Designing a minibinder against a Nudix hydrolase domain-containing protein

This site on a Nudix hydrolase domain-containing protein mixes aromatic rings and prolines with lysines, glutamates and glutamines. The chemical problem is to cover oily surface without stranding polar groups that give up their water.

Target sequence: MVYRRTDRGLEVFLVHPGGPFWAKQDDGAWSIPKGEFDASEDPLTAARREFTEETGFAVDGDFIPLAPIKQPSGKVVYTWIVGGDYDAALVRSNTFMLKGREYPEIDRAAWFDLAQARRKILRGQLGFLDDLEHLTRESAADRGDSGAPDSNTEPSAGGR

Starting binder, 64 residues: MSFEFEFQGKTYRARLIPSDDPDINRFLILNEDGTPVVVVEIDAEDNSMSKQTEAFRAALRALQ

Backbone model:
């Protein structure tokens, strides 16, 4: 899950599924960009590859894992948060060919503030938004509260 | 909404049907002539065309 900070607050990058089943649905239809990987691949490496395949964007930075979500089928969704900033109009989805027609896997992308994102996102992914808000609020609080060690604590902490 | 796909050289149709669980999407698979074949349940999270078509084909394969 890619997020950014703006003058007006935190925004998340979501995608909308292509194809005929969801073409007229908006609220509750958006998701984080995700894909599948096999057990032999490093999960983060797979998630970064799938993000690029779905969006055309590369993602890099400080990845923080979120609590996984279990689907009704018993499958488990693993994701990370990472900072990024893309022009959503430049998204370039991979396509699915069917009966001589190309269908994009995603048909649009956008940045949403957290309130908008809660209305747009798949119900099963709401927990990811809660975790993002919690982690970014703690980080903001830490900027104001030094708790900072004195001039040489990182090696001392590591020595304990 | 109705959607055509192929499996083993034969055309089928998939129709989204009502579900009591908002985290599960339900699809009725039909022969080309409209005869019902099987109901497929898919996690709402698996909402991409490729994932859905893969699930439809897997369900048809399991009937063989």
């Amino acid at each position: 899950m890619v997020y950014r900070r703006t003058d007006r607050g935190l925004e998340v990058f979501l995608v909308h599924p292509g194809g005929p089943f969801w073409a007229k649905q908006d609220d509750g239809a958006w998701s984080i960009p995700k894909g599948e990987f096999d057990a032999s691949e490093d999960p983060l490496t797979a998630a970064r590859r799938e993000f690029t395949e779905e969006t055309g964007f590369a993602v890099d930075g400080d990845f923080i894992p979120l609590a996984p979500i279990k689907q009704p089928s018993g499958k488990v969704v693993y994701t990370w948060i990472v900072g990024g900033d893309y022009d959503a109009a430049l998204v370039r989805s991979n396509t699915f060919m069917l009966k001589g027609r190309e269908y994009p896997e995603i048909d649009r992308a956008a940045w949403f503030d957290l309130a908008q994102a809660r209305r747009k996102i798949l119900r099963g992914q709401l927990g990811f938004l809660d975790d993002l808000e919690h982690l970014t609020r703690e980080s903001a609080a830490d900027r104001g509260d030094s708790g900072a060690p004195d001039s040489n604590t990182e090696p001392s902490a590591g020595g304990r | 909404m109705s959607f055509e796909f192929e499996f083993q050289g034969k055309t089928y149709r998939a129709r989204l049907i009502p579900s009591d669980d908002p985290d599960i999407n339900r699809f009725l698979i039909l022969n080309e002539d409209g005869t019902p074949v099987v109901v497929v349940e898919i996690d709402a999270e698996d909402n991409s065309m490729s994932k859905q078509t893969e699930a439809f084909r897997a369900a048809l394969r399991a009937l063989q």

All structures and outcomes here are computed predictions, not measurements. Each candidate is built from, and compared with, the best design so far. Mutated positions always belong to the binder.

1. What does T to D at position 11 do? This strand threonine only grazes target K99. The candidate ranks better, and the mutation is kept. D11 forms a salt bridge with that lysine, which likely explains the gain.

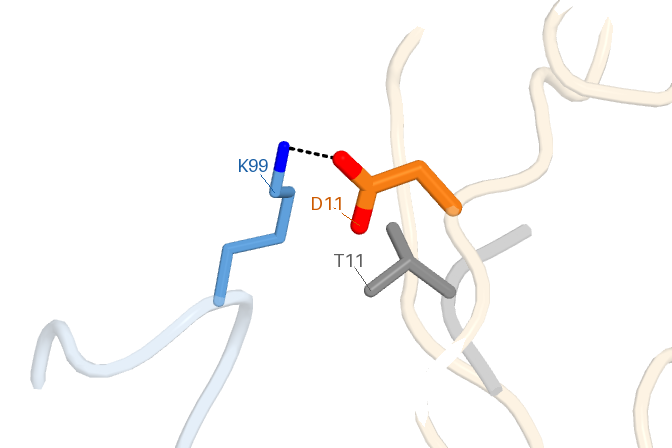
T to D at position 11 beside target K99, with the old side chain gray, the new one orange and the target blue. Throughout, dashed lines are the polar contacts of just the one model drawn; a bond that most other predictions lack is treated as absent in the text.

2. Does A to K at position 55 matter? The helix alanine has no lasting target contact. The ranking is about level, so alanine stays. K55 lies near the like charge of target K75, while binder E45 gains a salt bridge to target K34; the effects may cancel.

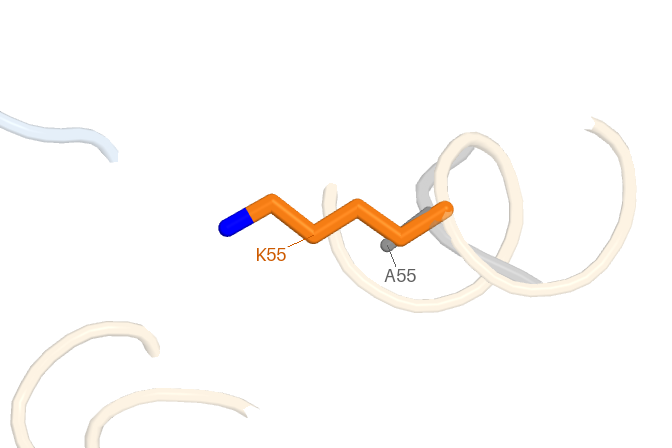
A to K at position 55, with no target residue near enough to draw.

3. What follows from D to M at position 43? This strand aspartate rests against target Q71 and S73, hydrogen bonding to the serine's side chain and backbone. The modelled interaction gets far weaker, and the mutation is dropped. M43 touches target P72 instead, while binder D23 and I24 leave that proline and binder D46 loses its salt bridge to target K34. Methionine cannot replace the hydrogen bonds, which probably position this region.

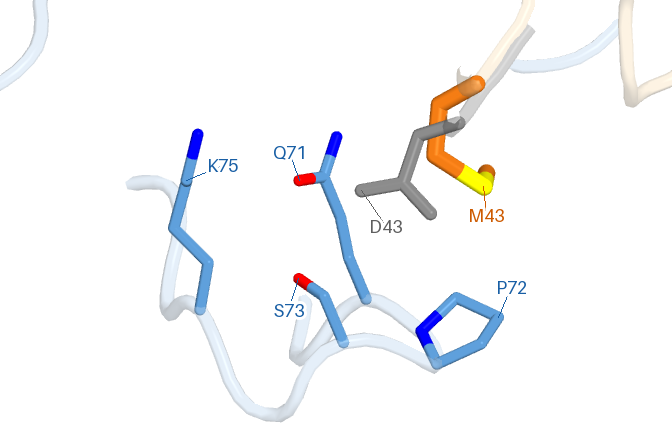
D to M at position 43, with target Q71, P72, S73 and K75.

4. How do S to R at position 2 and M to T at position 49 fare? S2 brushes target F21; M49, on the helix, nestles among target G19, P20, F21, W22 and F96. The pair underperforms in silico and is discarded. R2 finds no steady partner. T49 keeps target F96 and hydrogen bonds to the backbone of target G18, but seems too short to fill the hydrophobic pocket.

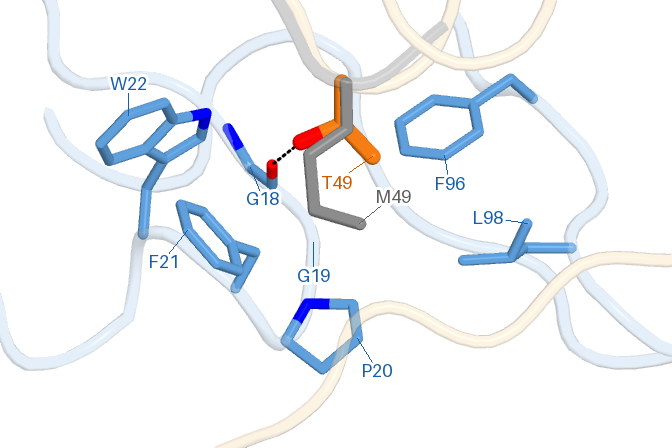
M to T at position 49, with target G18, F21, W22 and F96.

5. What about E to D at position 45, N to Q at position 47 and S to P at position 50? Loop residue E45 hydrogen bonds to target Q71 and Q125, N47 contacts target P17, W22, A29 and L122, and S50 touches target F96 and bonds to target E105. The candidate ranks far worse and is set aside. D45 and Q47 retain most partners, but P50 and binder S48 lose their bonds to target E105, and binder D46 loses target K34. Proline, lacking a hydroxyl and an amide hydrogen, is a plausible cause.

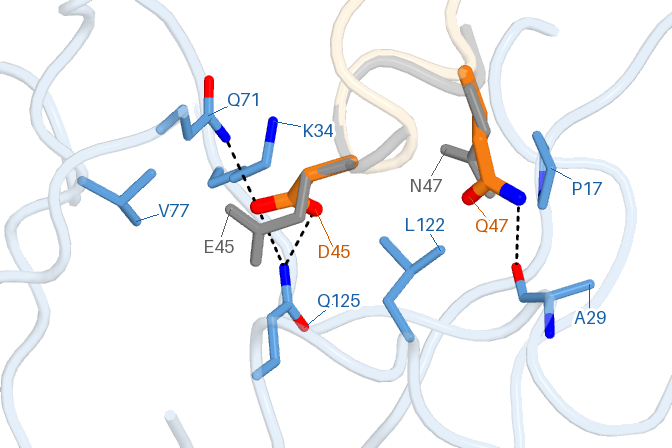
E to D at position 45 and N to Q at position 47, with target P17, K34, Q71 and Q125.

6. What comes of M to F at position 1, F to Y at position 3 and I to W at position 24? On the target, the methionine touches F21 and Q25, the phenylalanine F21 and L98, and the isoleucine P72. The trio comes out behind in the prediction and is dropped. The new rings reach target P20, K24 and S73, but hydrogen bonds from binder E45 to target Q71 and binder S48 to target E105 disappear, perhaps outweighing the added contacts.

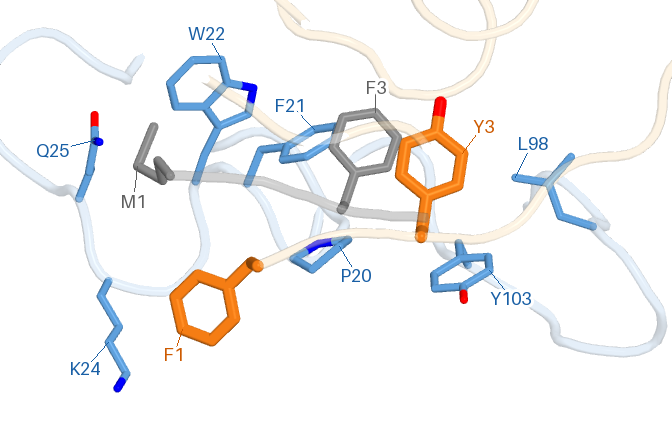
F to Y at position 3 and M to F at position 1, with target P20, F21, K24 and L98.

7. How about E to Q at position 45, N to I at position 47 and T to V at position 53? E45 bonds to target Q71 and Q125, N47 lies against target P17, W22 and L122, and T53 skims target L98. This candidate outperforms in silico, and all three mutations carry forward. Q45 hydrogen bonds to target Q125 and the G124 backbone. I47 keeps the packing but gives up a bond to the backbone of target A29, while V53 changes little. Isoleucine may suit its oily surroundings better, though no mutation is tested alone.

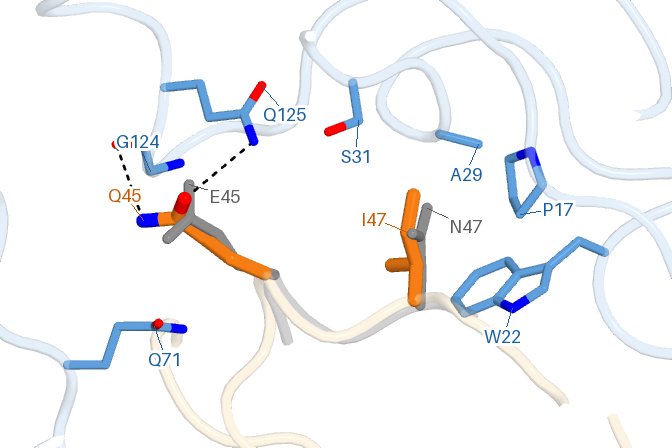
E to Q at position 45 and N to I at position 47, with target P17, W22, G124 and Q125.

8. What happens with M to R at position 1? The terminal methionine leans on target F21 and Q25. The ranking hardly moves, and methionine remains. R1 keeps both contacts and hydrogen bonds to the backbone of target F21, possibly worth little at a flexible chain end.

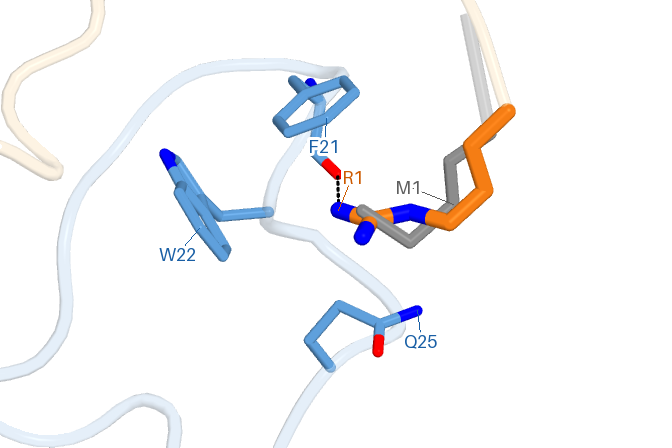
M to R at position 1, with target F21, W22 and Q25.

9. How does L to W at position 16 compare? This strand leucine touches target F21. The prediction is essentially unchanged, so leucine stays. The larger ring meets the same residue and apparently adds nothing useful.

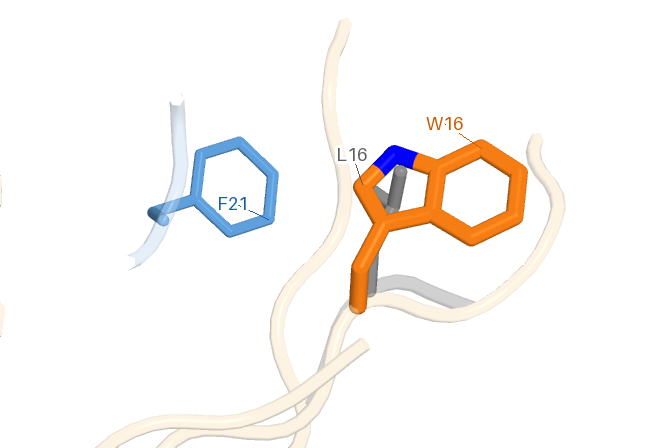
L to W at position 16, beside target F21.

10. What do Q to M at position 52 and F to M at position 56 bring? On the helix, Q52 scarcely reaches target W22, and F56 has no stable target contact. The modelled interaction gets stronger, and both are adopted. M52 settles against target F21 and W22, while M56 stays out of contact. Hydrophobic packing at 52 is a likely reason, but the mutations are not separated.

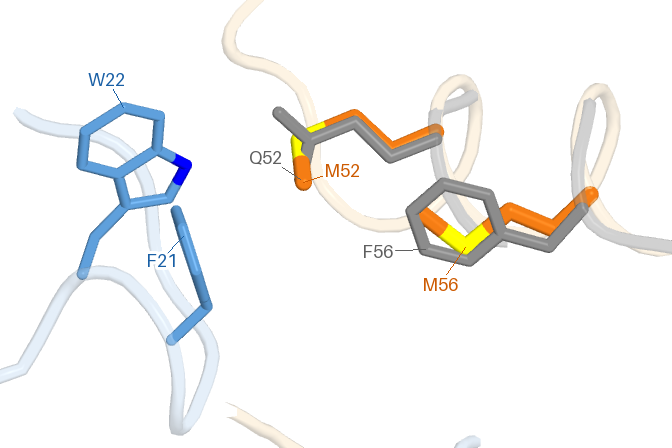
Q to M at position 52 and F to M at position 56, with target F21 and W22.

11. Where do I to M at position 24 and M to D at position 49 lead? I24 touches target P72, and M49 fills the pocket lined by target F21, W22 and F96. The candidate ranks far lower and is discarded. M24 preserves its contact. D49 bonds to the backbone of target F21 but loses target P20 and W22; burying a charge among rings is probably costly.

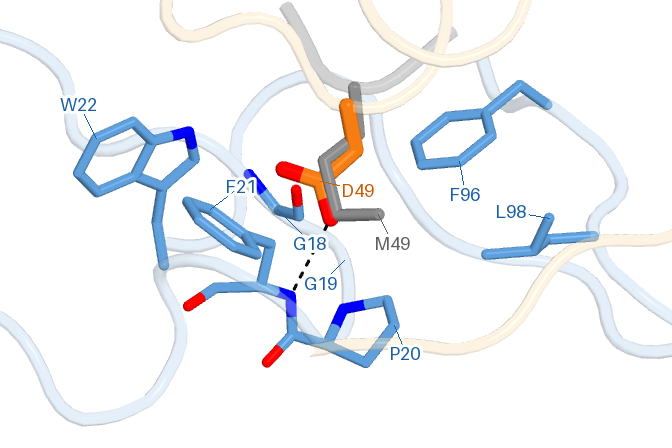
M to D at position 49, with target P20, F21, W22 and F96.

12. What results from Q to K at position 45 and M to W at position 49? Q45 bonds to target G124 and Q125, while M49 occupies the aromatic pocket. The pair comes out far behind in the prediction, and neither is kept. No reliable bound arrangement emerges, so contacts cannot explain the result.

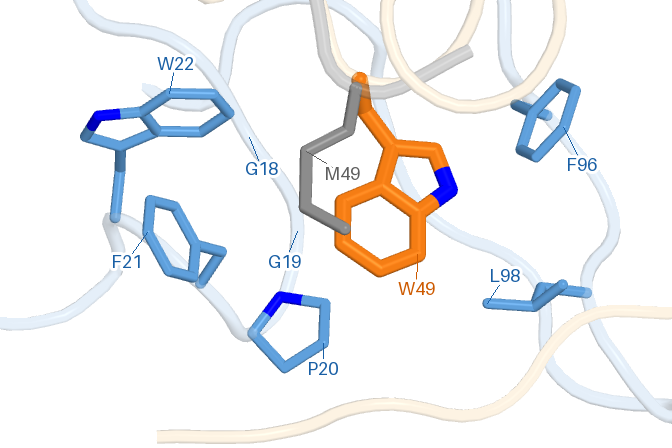
M to W at position 49, with target P20, F21, W22 and F96.

13. Do M to R at position 1, K to R at position 10 and D to E at position 20 shift anything? M1 touches target F21 and Q25; the others have no regular target partner. The candidate ranks about the same and is not adopted. R1 again bonds to the backbone of target F21, while R10 and E20 stay uninvolved, presumably leaving the interface much as it is.

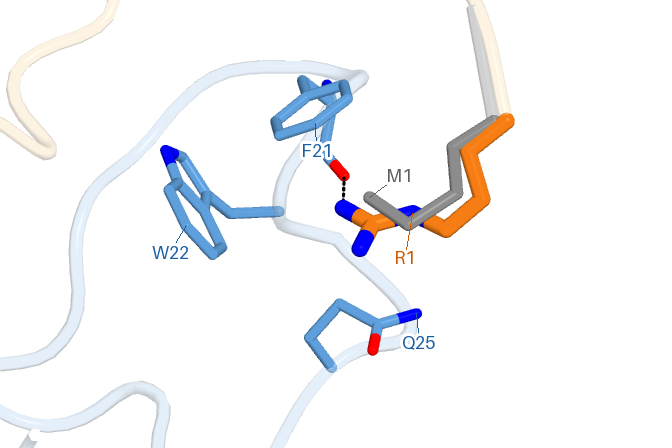
M to R at position 1, near target F21, W22 and Q25.

14. How do D to W at position 23 and A to V at position 44 perform? Both sit in loops, D23 against target P72 and A44 just reaching target L122. They underperform badly in silico and are dropped. W23 shifts to target R123 and G124, while V44 remains marginal. Binder P22, D43 and Q45 lose contacts with target R123, S73 and G124 respectively, suggesting that added bulk displaces neighbours.

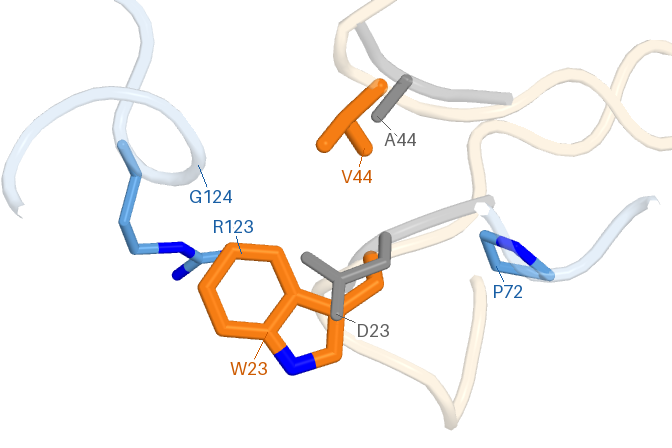
D to W at position 23 and A to V at position 44, with target P72, R123 and G124.

15. What about Q to K at position 45 with S to A at position 50? Q45 hydrogen bonds to target G124 and Q125, and S50 to target E105. The modelled interaction gets much weaker, so neither carries forward. Those bonds vanish, and binder M52 leaves target W22, although the K45 backbone bonds to target K34. Either mutation could be responsible, since both remove polar links.

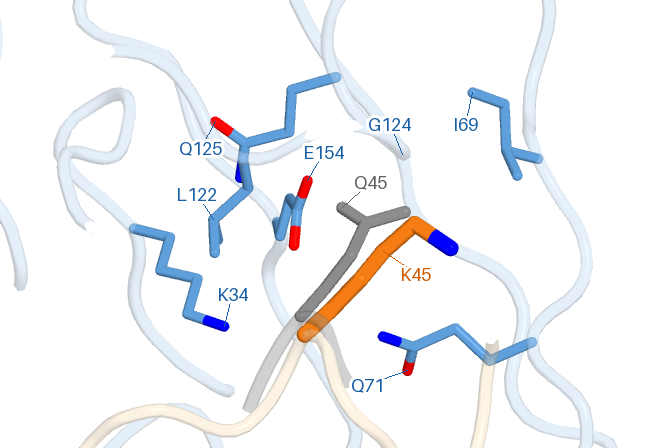
Q to K at position 45, with target K34, G124 and Q125.

16. What does M to R at position 1 give when repeated? M1 still rests on target F21 and Q25. The prediction is roughly a tie, and methionine stays. R1 adds its bond to the backbone of target F21, while binder M52 loses target W22; neither change appears decisive.

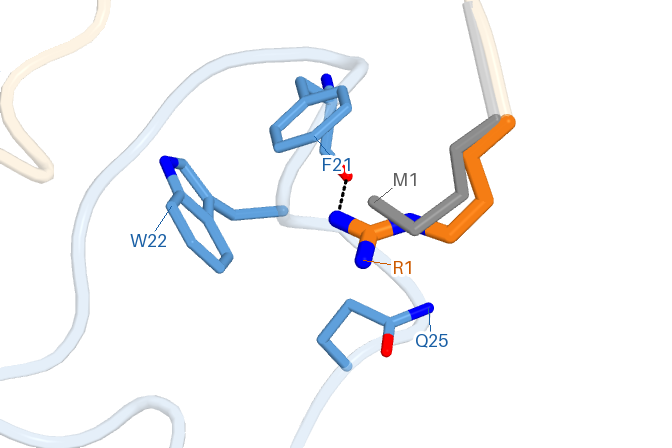
M to R at position 1, alongside target F21, W22 and Q25.

17. How does D to H at position 46 fare? This loop aspartate forms salt bridges with target K34 and K75, close to the like charge of target E36. The candidate ranks far worse and is rejected. H46 merely grazes that glutamate, and binder D43 and Q45 lose hydrogen bonds to target S73 and Q125 respectively. Pairing with the lysines apparently outweighs the nearby repulsion and steadies the loop.

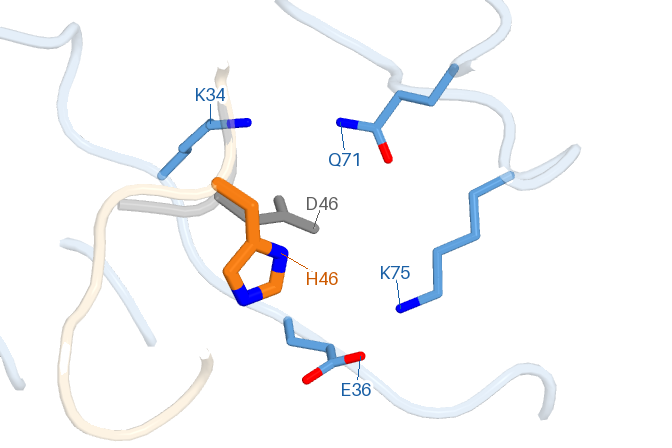
D to H at position 46, with target K34, E36, Q71 and K75.

18. What follows from L to I at position 16, D to F at position 43 and M to E at position 52? L16 touches target F21, D43 bonds to target S73, and M52 covers target F21 and W22. The candidate ranks much lower and is discarded. I16 keeps its contact, F43 touches only target Q71, and E52 bonds to target W22 but leaves F21. Binder D23 and I24 again lose target P72, which points toward position 43, though the new charge may contribute.

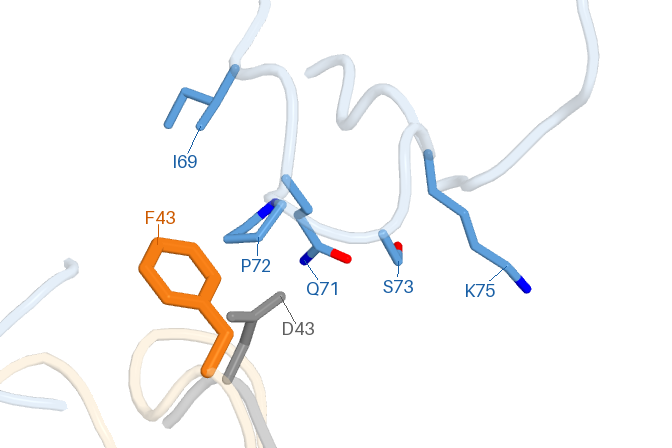
D to F at position 43, with target Q71, P72 and S73.

The best design overall is candidate 10, which ranks far better than the start and has a confidently predicted interface. It carries T to D at position 11, E to Q at position 45, N to I at position 47, Q to M at position 52, T to V at position 53 and F to M at position 56.

Final sequence: MSFEFEFQGKDYRARLIPSDDPDINRFLILNEDGTPVVVVEIDAQDISMSKMVEAMRAALRALQ

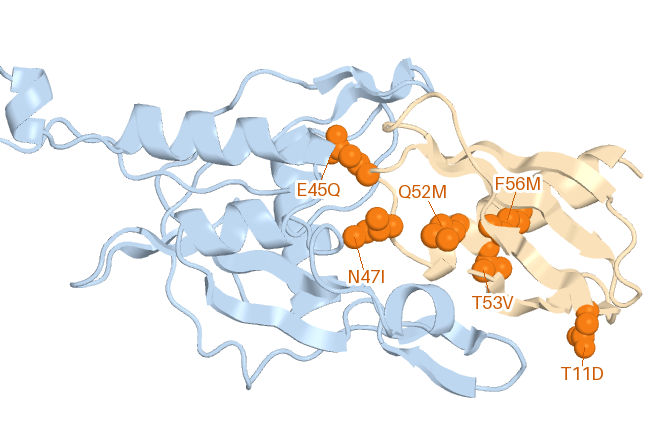
The final complex, with the target pale blue, the binder pale orange and side chains that differ from the start as orange spheres.

The predictions favor an interface centred on binder positions 43 to 52. Single mutations give the clearest support to aspartates: at 43 for hydrogen bonds with target S73, at 46 between target K34 and K75, and, outside that stretch, at 11 facing target K99.

Combined mutations suggest hydrophobic side chains around target F21 and W22, namely isoleucine at 47 and methionines at 49 and 52. They also favor neutral hydrogen bonders: glutamine at 45 for target G124 and Q125, and serine at 50 for target E105.

The predictions disfavor hydrophobic replacements at 43 and histidine at 46. Less certainly, they argue against threonine, aspartate or tryptophan at 49, lysine at 45, losing the hydroxyl at 50, and added bulk at 23 and 44. Arginine at 1, tryptophan at 16 and lysine at 55 bring no predicted benefit.